# Side-chain changes in a minibinder against an HNH endonuclease motif protein

A phenylalanine on a target helix lay at the heart of this site, accompanied by leucines, a loop methionine and several charged side chains. The target was an HNH endonuclease signature motif containing protein from Enterobacterales, possibly a single domain of it.

Target sequence: MTLWKQTQYVNYEVSSNGEVRNTKTGNYLTQSYSKSNGYYKVTLTVYEDGKSKSYPIETHRLVAETFLSKPQTNKRLVVDNINSDKRDNNISNLQWITYSENSCKAVRKKQNEPRLTPVQKDEVKALYTGGMSCINITLFMNEKYNRSTHRQTYTKVAKDN

Starting minibinder, 73 residues: SSELYRLVREARISLREAGASEDLINDVVNSLRRIVRKGISPRSFRLIIPLVERYKFSDDDLRLFTRIFLRQL

Structure prediction before any mutation:
Amino acid sequence: MTLWKQTQYVNYEVSSNGEVRNTKTGNYLTQSYSKSNGYYKVTLTVYEDGKSKSYPIETHRLVAETFLSKPQTNKRLVVDNINSDKRDNNISNLQWITYSENSCKAVRKKQNEPRLTPVQKDEVKALYTGGMSCINITLFMNEKYNRSTHRQTYTKVAKDN
Amino acid sequence: SSELYRLVREARISLREAGASEDLINDVVNSLRRIVRKGISPRSFRLIIPLVERYKFSDDDLRLFTRIFLRQL
Repeated sequence: MTLWKQTQYVNYEVSSNGEVRNTKTGNYLTQSYSKSNGYYKVTLTVYEDGKSKSYPIETHRLVAETFLSKPQTNKRLVVDNINSDKRDNNISNLQWITYSENSCKAVRKKQNEPRLTPVQKDEVKALYTGGMSCINITLFMNEKYNRSTHRQTYTKVAKDN
Repeated sequence: SSELYRLVREARISLREAGASEDLINDVVNSLRRIVRKGISPRSFRLIIPLVERYKFSDDDLRLFTRIFLRQL
């Protein structure tokens, strides 16, 4: 069952599945994808004192701030996708964690990541020959294979004779 | 143009044989048309069909590829 809650932003609700809607129009907001960090974002427009103000906010943060209780701590908190899928903004997949714990999680994932297989290396070369930039190869391969491999690694593979 | 029509037809057939949904196939075709409207040759998309089969693109992989490739071009 999908739950809807009023956000801190007037006239905007967010669902337990990470959907965002305007309560006055009933329209769902289009979410944009950030290439730099891999998170979806929405822009909320709020009218205060006769003026409009735009609030760009990451969808996973909006969901967590609306549905989840923050731990009581003096440490800096961030929102984490539990399964590491930044596109899955269901409340069951979100948690508040400390900034240091989030950094440790990223390091642990990279340290345990297997080497690219010969087939995956061949795929990188085929994408490069087909005209895909190494930046975009990195985005594609990391998402397809659930990897956190640095662009430099893909660049070496793409250009390797 | 006849080359775009042929490429679209080939893409529909190949993606359908690979098990892609009709909604996904339409998204890919619309991306091809958008690239042609920008003046970019549709022949650069000839590579997408063998990549899907050879590297076993899922529907999500194909949506991602199309989104990224369109943004680049």

All structures and binding effects described here were computed, and none was measured.

In the starting model, the binder's Phe57, in a loop, and Leu64, Phe65 and Ile68, on helix 4, surrounded that phenylalanine, target Phe140. From helix 3, binder Arg54 and Tyr55 reached target Asp122.

Step 1. D61N ranked far lower than the starting design. Asp61, on binder helix 4, had rested against target Lys144, and the variant could not be placed reliably. Asparagine is similar in size but neutral, which suggested that a negative charge mattered beside the lysine.

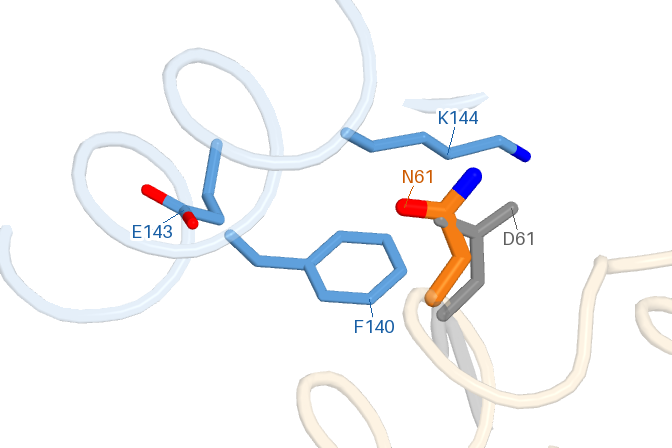
D61N overlaid on the earlier pose near target Phe140, Glu143 and Lys144, with the old side chain gray, the new one orange and target residues blue. Dashes in these pictures mark polar contacts in a single prediction; a bond that most other predictions lack is treated as absent in the text.

Step 2. Y55N with R67Y was predicted to impair binding severely. Binder Tyr55 had lain against target Val119, Asp122, Glu123 and Ala126, with hydrogen bonds to Asp122 and, through its own backbone, Lys144. Arg67 on binder helix 4 had no lasting partner. No dependable pose emerged; losing the tyrosine seemed the likelier cause, although this step could not separate the two changes.

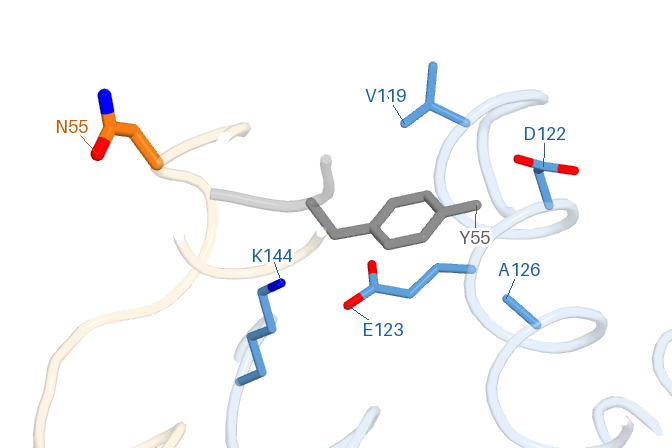
Y55N overlaid on the earlier pose near target Val119, Asp122, Glu123, Ala126 and Lys144.

Step 3. L64I and Q72E together came out far behind in the prediction. Binder Leu64 had touched target Phe140 and Glu143, while Gln72, farther along helix 4, hydrogen-bonded to target Asn136 and the backbone of Gly131 and Ser133. Isoleucine branches closer to the backbone, and glutamate lacks glutamine's hydrogen-bond donor, so either might explain why the variant found no convincing fit.

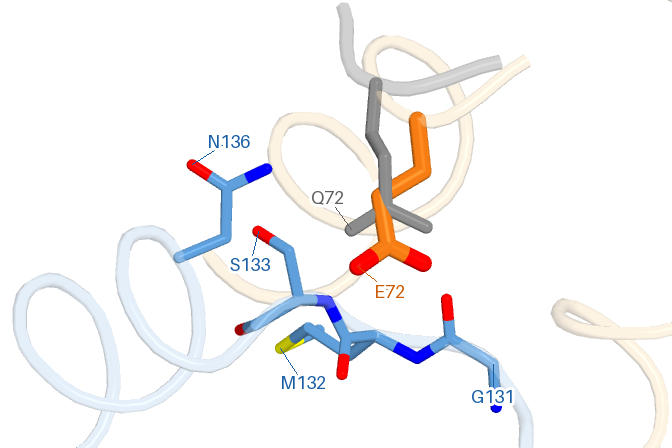
Q72E overlaid on the earlier pose near target Gly131, Met132, Ser133 and Asn136.

Step 4. I25V left the ranking about level and was not kept. Neither side chain at this position on binder helix 2 steadily touched the target. The salt bridge from binder Arg54 to target Asp122 disappeared, apparently at little cost.

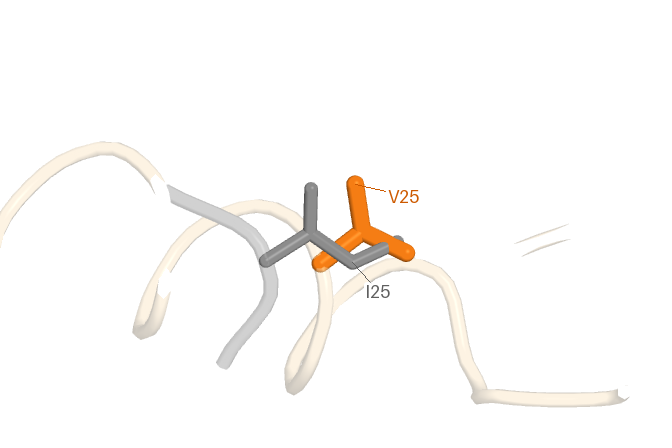
I25V, with no target residue near enough to draw.

Step 5. A20V ranked higher, and this variant became the working design. Neither alanine nor valine in this binder loop held a contact with the target, so direct contacts did not explain the gain.

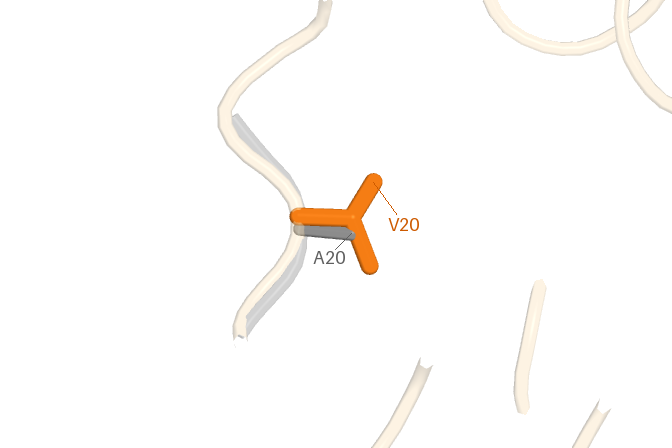
A20V, with the old binder overlaid on the new pose and no target residue near enough to draw.

Step 6. I68H was computed to be unfavorable relative to the working design. Binder Ile68 had sat against target Asn136 and Phe140. Histidine touched Leu139 and Phe140 and made hydrogen bonds to Glu143 and, through its backbone, Asn136. Elsewhere, further polar contacts appeared, but binder Phe65 lost target Met132 and binder Asp61 lost Phe140. The new bonds may not have repaid the loss of nonpolar packing.

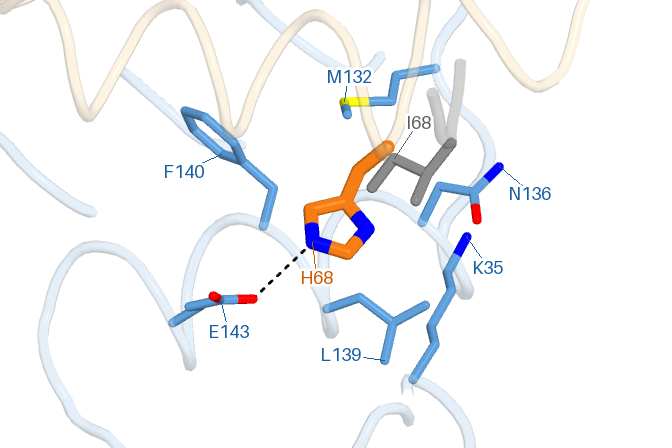
I68H among target residues including Asn136, Leu139, Phe140 and Glu143.

Step 7. Y55N, this time alone, ranked far lower. The binder's tyrosine had covered target Val119, Asp122 and Glu123, and with asparagine the placement became uncertain. This change was thus sufficient for a large predicted loss, probably because a short amide could not span the surface that the ring had covered.

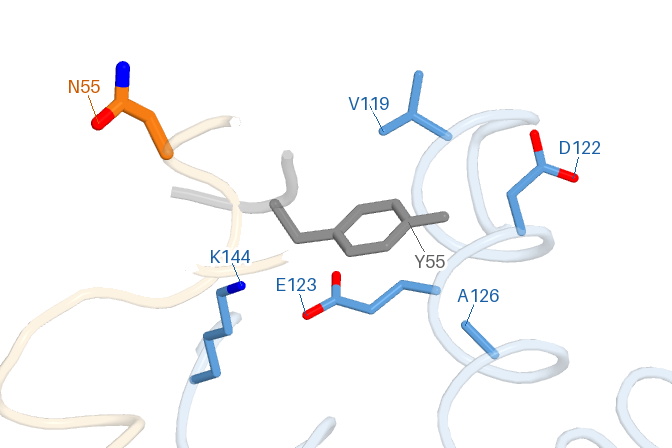
Y55N alone, overlaid on the earlier pose near target Val119, Asp122, Glu123, Ala126 and Lys144.

Step 8. L64Y was predicted to impair binding greatly. Binder Leu64 had fitted against target Phe140 and Glu143, whereas the tyrosine variant had no trustworthy pose. A long, rigid ring may have been too bulky for that space.

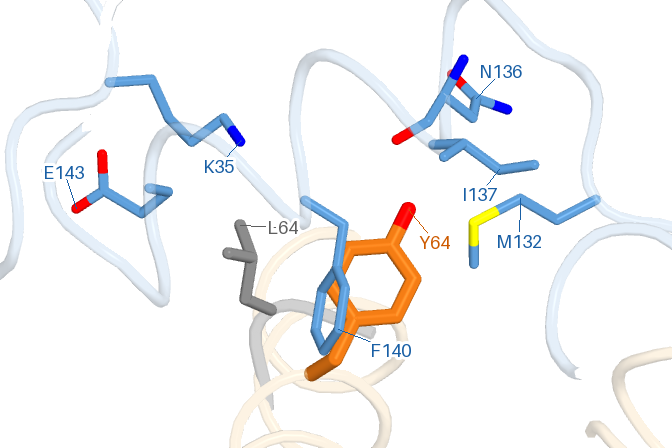
L64Y overlaid on the earlier pose near target residues including Asn136, Phe140 and Glu143.

Step 9. Q72N with L73Q came out ahead in the prediction, and both joined A20V in the working design. By then binder Gln72 only grazed target Asn136; Asn72 had no steady contact, nor did either residue at the terminal position 73. Binder Tyr55 regained contact with target Ala126. A polar residue may have suited the chain end better, but neither change could be credited alone.

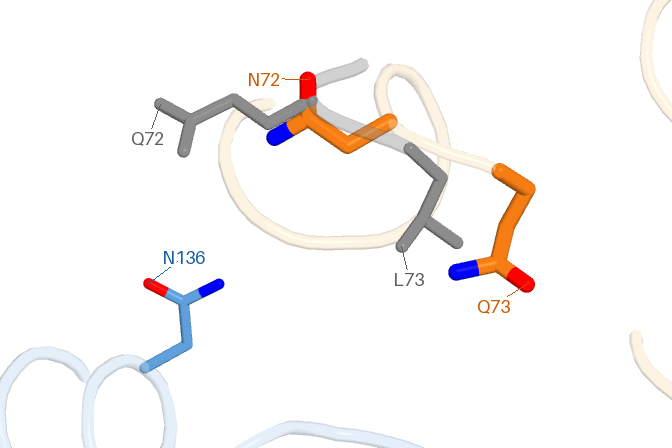
Q72N and L73Q beside target Asn136.

Step 10. F65L was computed to be strongly unfavorable. Binder Phe65 had bridged target Leu127 and Met132, and the variant could not be positioned with confidence. Leucine is also nonpolar, so the ring's reach and flat face were probably what it lacked.

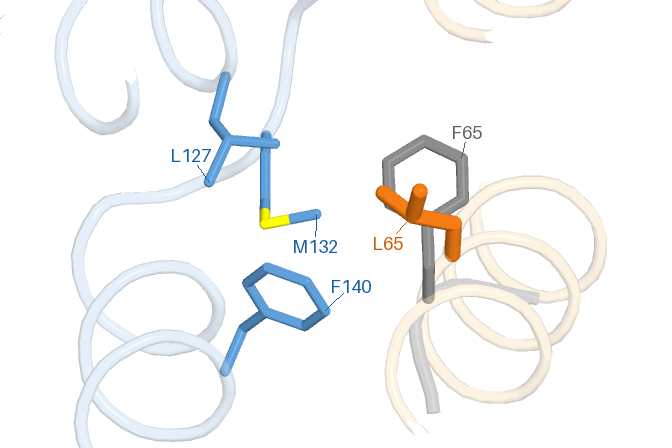
F65L overlaid on the earlier pose near target Leu127, Met132 and Phe140.

Step 11. The pair F65M and F69W ranked far lower. Binder Met65 touched target Leu127 and Phe140 but not Met132. Phe69, a turn along the binder helix, had covered target Gly131 and Met132, whereas tryptophan merely brushed Asn136. The binder shifted, and its Tyr55 lost target Val119 and a hydrogen bond to the Asp122 backbone. Uncovering Met132 plausibly outweighed the contacts gained elsewhere.

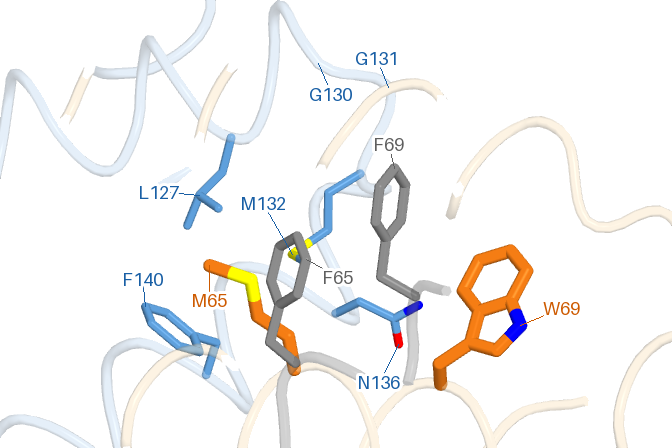
F65M and F69W near target residues including Leu127, Gly131, Met132, Asn136 and Phe140.

Step 12. With F57V, the design came out far behind in the prediction. Phe57, in the binder loop between helices 3 and 4, had leaned on target Phe140. The valine variant gave no reliable pose, leaving it unclear whether the missing ring or the new branched side chain was responsible.

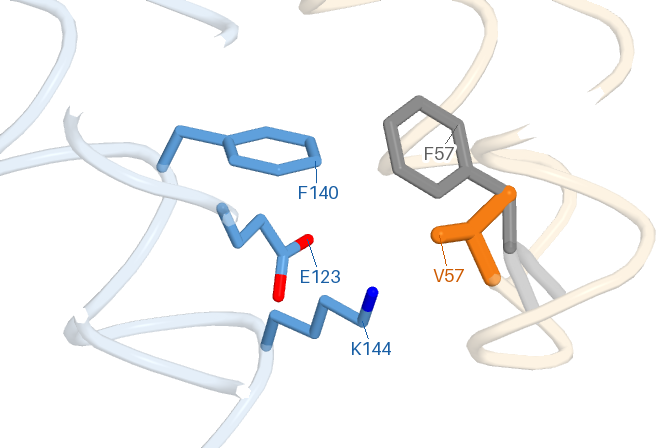
F57V overlaid on the earlier pose near target Glu123, Phe140 and Lys144.

Step 13. F57N was predicted to improve binding greatly and was carried into the working design. Asn57 had no lasting target contact, but the binder moved. Its Leu51 gained target Ala126, its Arg54 met Glu123, and its Tyr55 left Val119 and Asp122 and formed a hydrogen bond to Glu123. Since valine and asparagine both removed the ring, its loss could not alone explain both results. Asparagine, which is polar and tolerates backbone angles that valine disfavors, may have let the loop settle into a better arrangement.

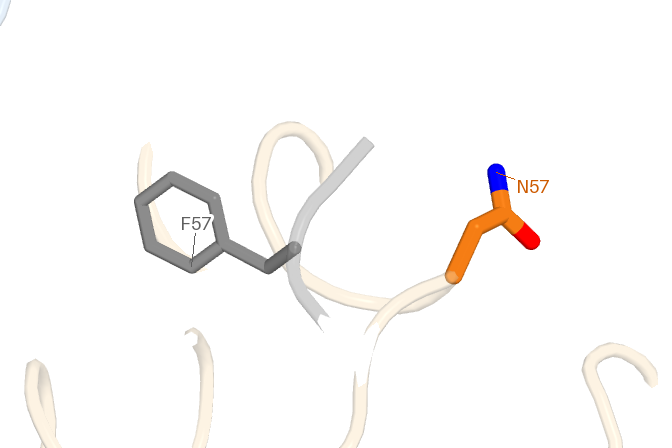
F57N, with the old binder overlaid on the new pose and no target residue near enough to draw.

Step 14. D61Y combined with F69Q was computed to be highly unfavorable. Binder Asp61 had formed a salt bridge with target Lys144, and binder Phe69 had lain over Gly131 and Met132. The variant had no well-defined placement. Removing the charge, making position 69 polar, or both could have been responsible.

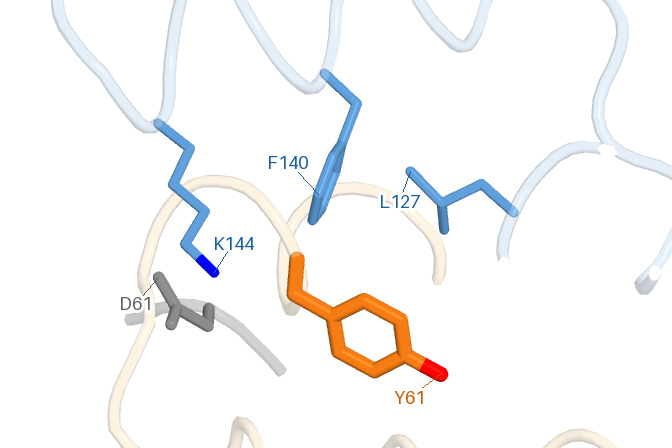
D61Y overlaid on the earlier pose near target Leu127, Phe140 and Lys144.

Step 15. V52I with N72Q made little difference to the prediction, so the working design stood. Position 52, on binder helix 3, had no steady target contact with either side chain. Binder Asn72 had only skimmed target Asn136, and glutamine held no contact, consistent with a peripheral role.

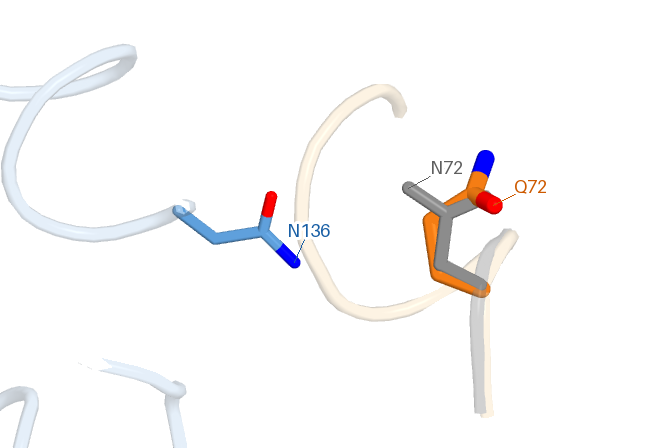
N72Q beside target Asn136.

Step 16. L47F and Y55F together ranked far lower. On binder helix 3, Leu47 had lightly touched target Thr129 and Gly130, and phenylalanine settled against Thr129. Binder Phe55 kept the tyrosine's contacts with target Glu123, Leu127 and Phe140 but lost its hydrogen bond to Glu123, while binder Arg54 gained a salt bridge to Asp122. The missing hydroxyl was a plausible cause, although L47F could not be excluded.

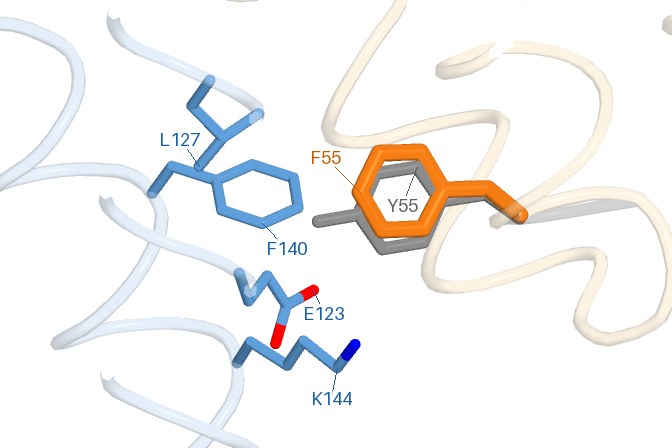
Y55F near target Glu123, Leu127, Phe140 and Lys144, with the old binder overlaid on the new pose.

The best design came from step 13 and carried A20V, F57N, Q72N and L73Q. It ranked far higher than the start, with a confidently predicted interface.

Final sequence: SSELYRLVREARISLREAGVSEDLINDVVNSLRRIVRKGISPRSFRLIIPLVERYKNSDDDLRLFTRIFLRNQ

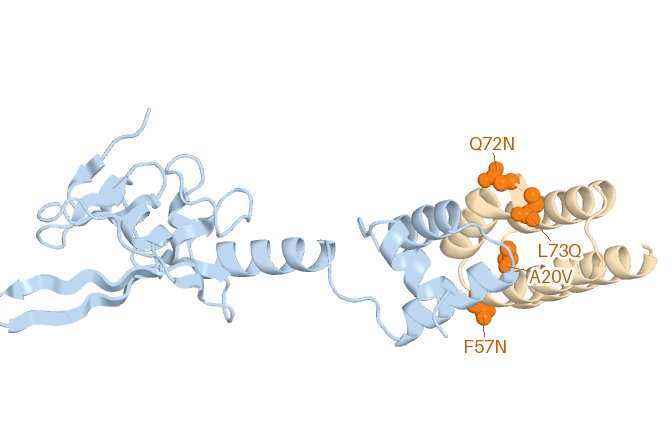
The final complex, with the target pale blue, the binder pale orange and side chains that differ from the start as orange spheres.

For this target, the predictions favored nonpolar cover over Leu127, Met132 and Phe140. The binder supplied it with aliphatic Leu51, Leu64 and Ile68 and aromatic Phe65 and Phe69. Binder Tyr55 added both a ring and a hydrogen bond to target Glu123, and an acidic residue was favored at binder position 61, opposite Lys144. Binder Arg67 also paired with target Glu143 in the final model, though it was never changed alone.

The predictions disfavored asparagine at binder positions 55 and 61, valine at 57, tyrosine at 64, leucine at 65 and histidine at 68. They favored preserving the helical contact residues while adjusting the loops and chain end, above all with asparagine at 57, even though none of the retained substitutions steadily touched the target.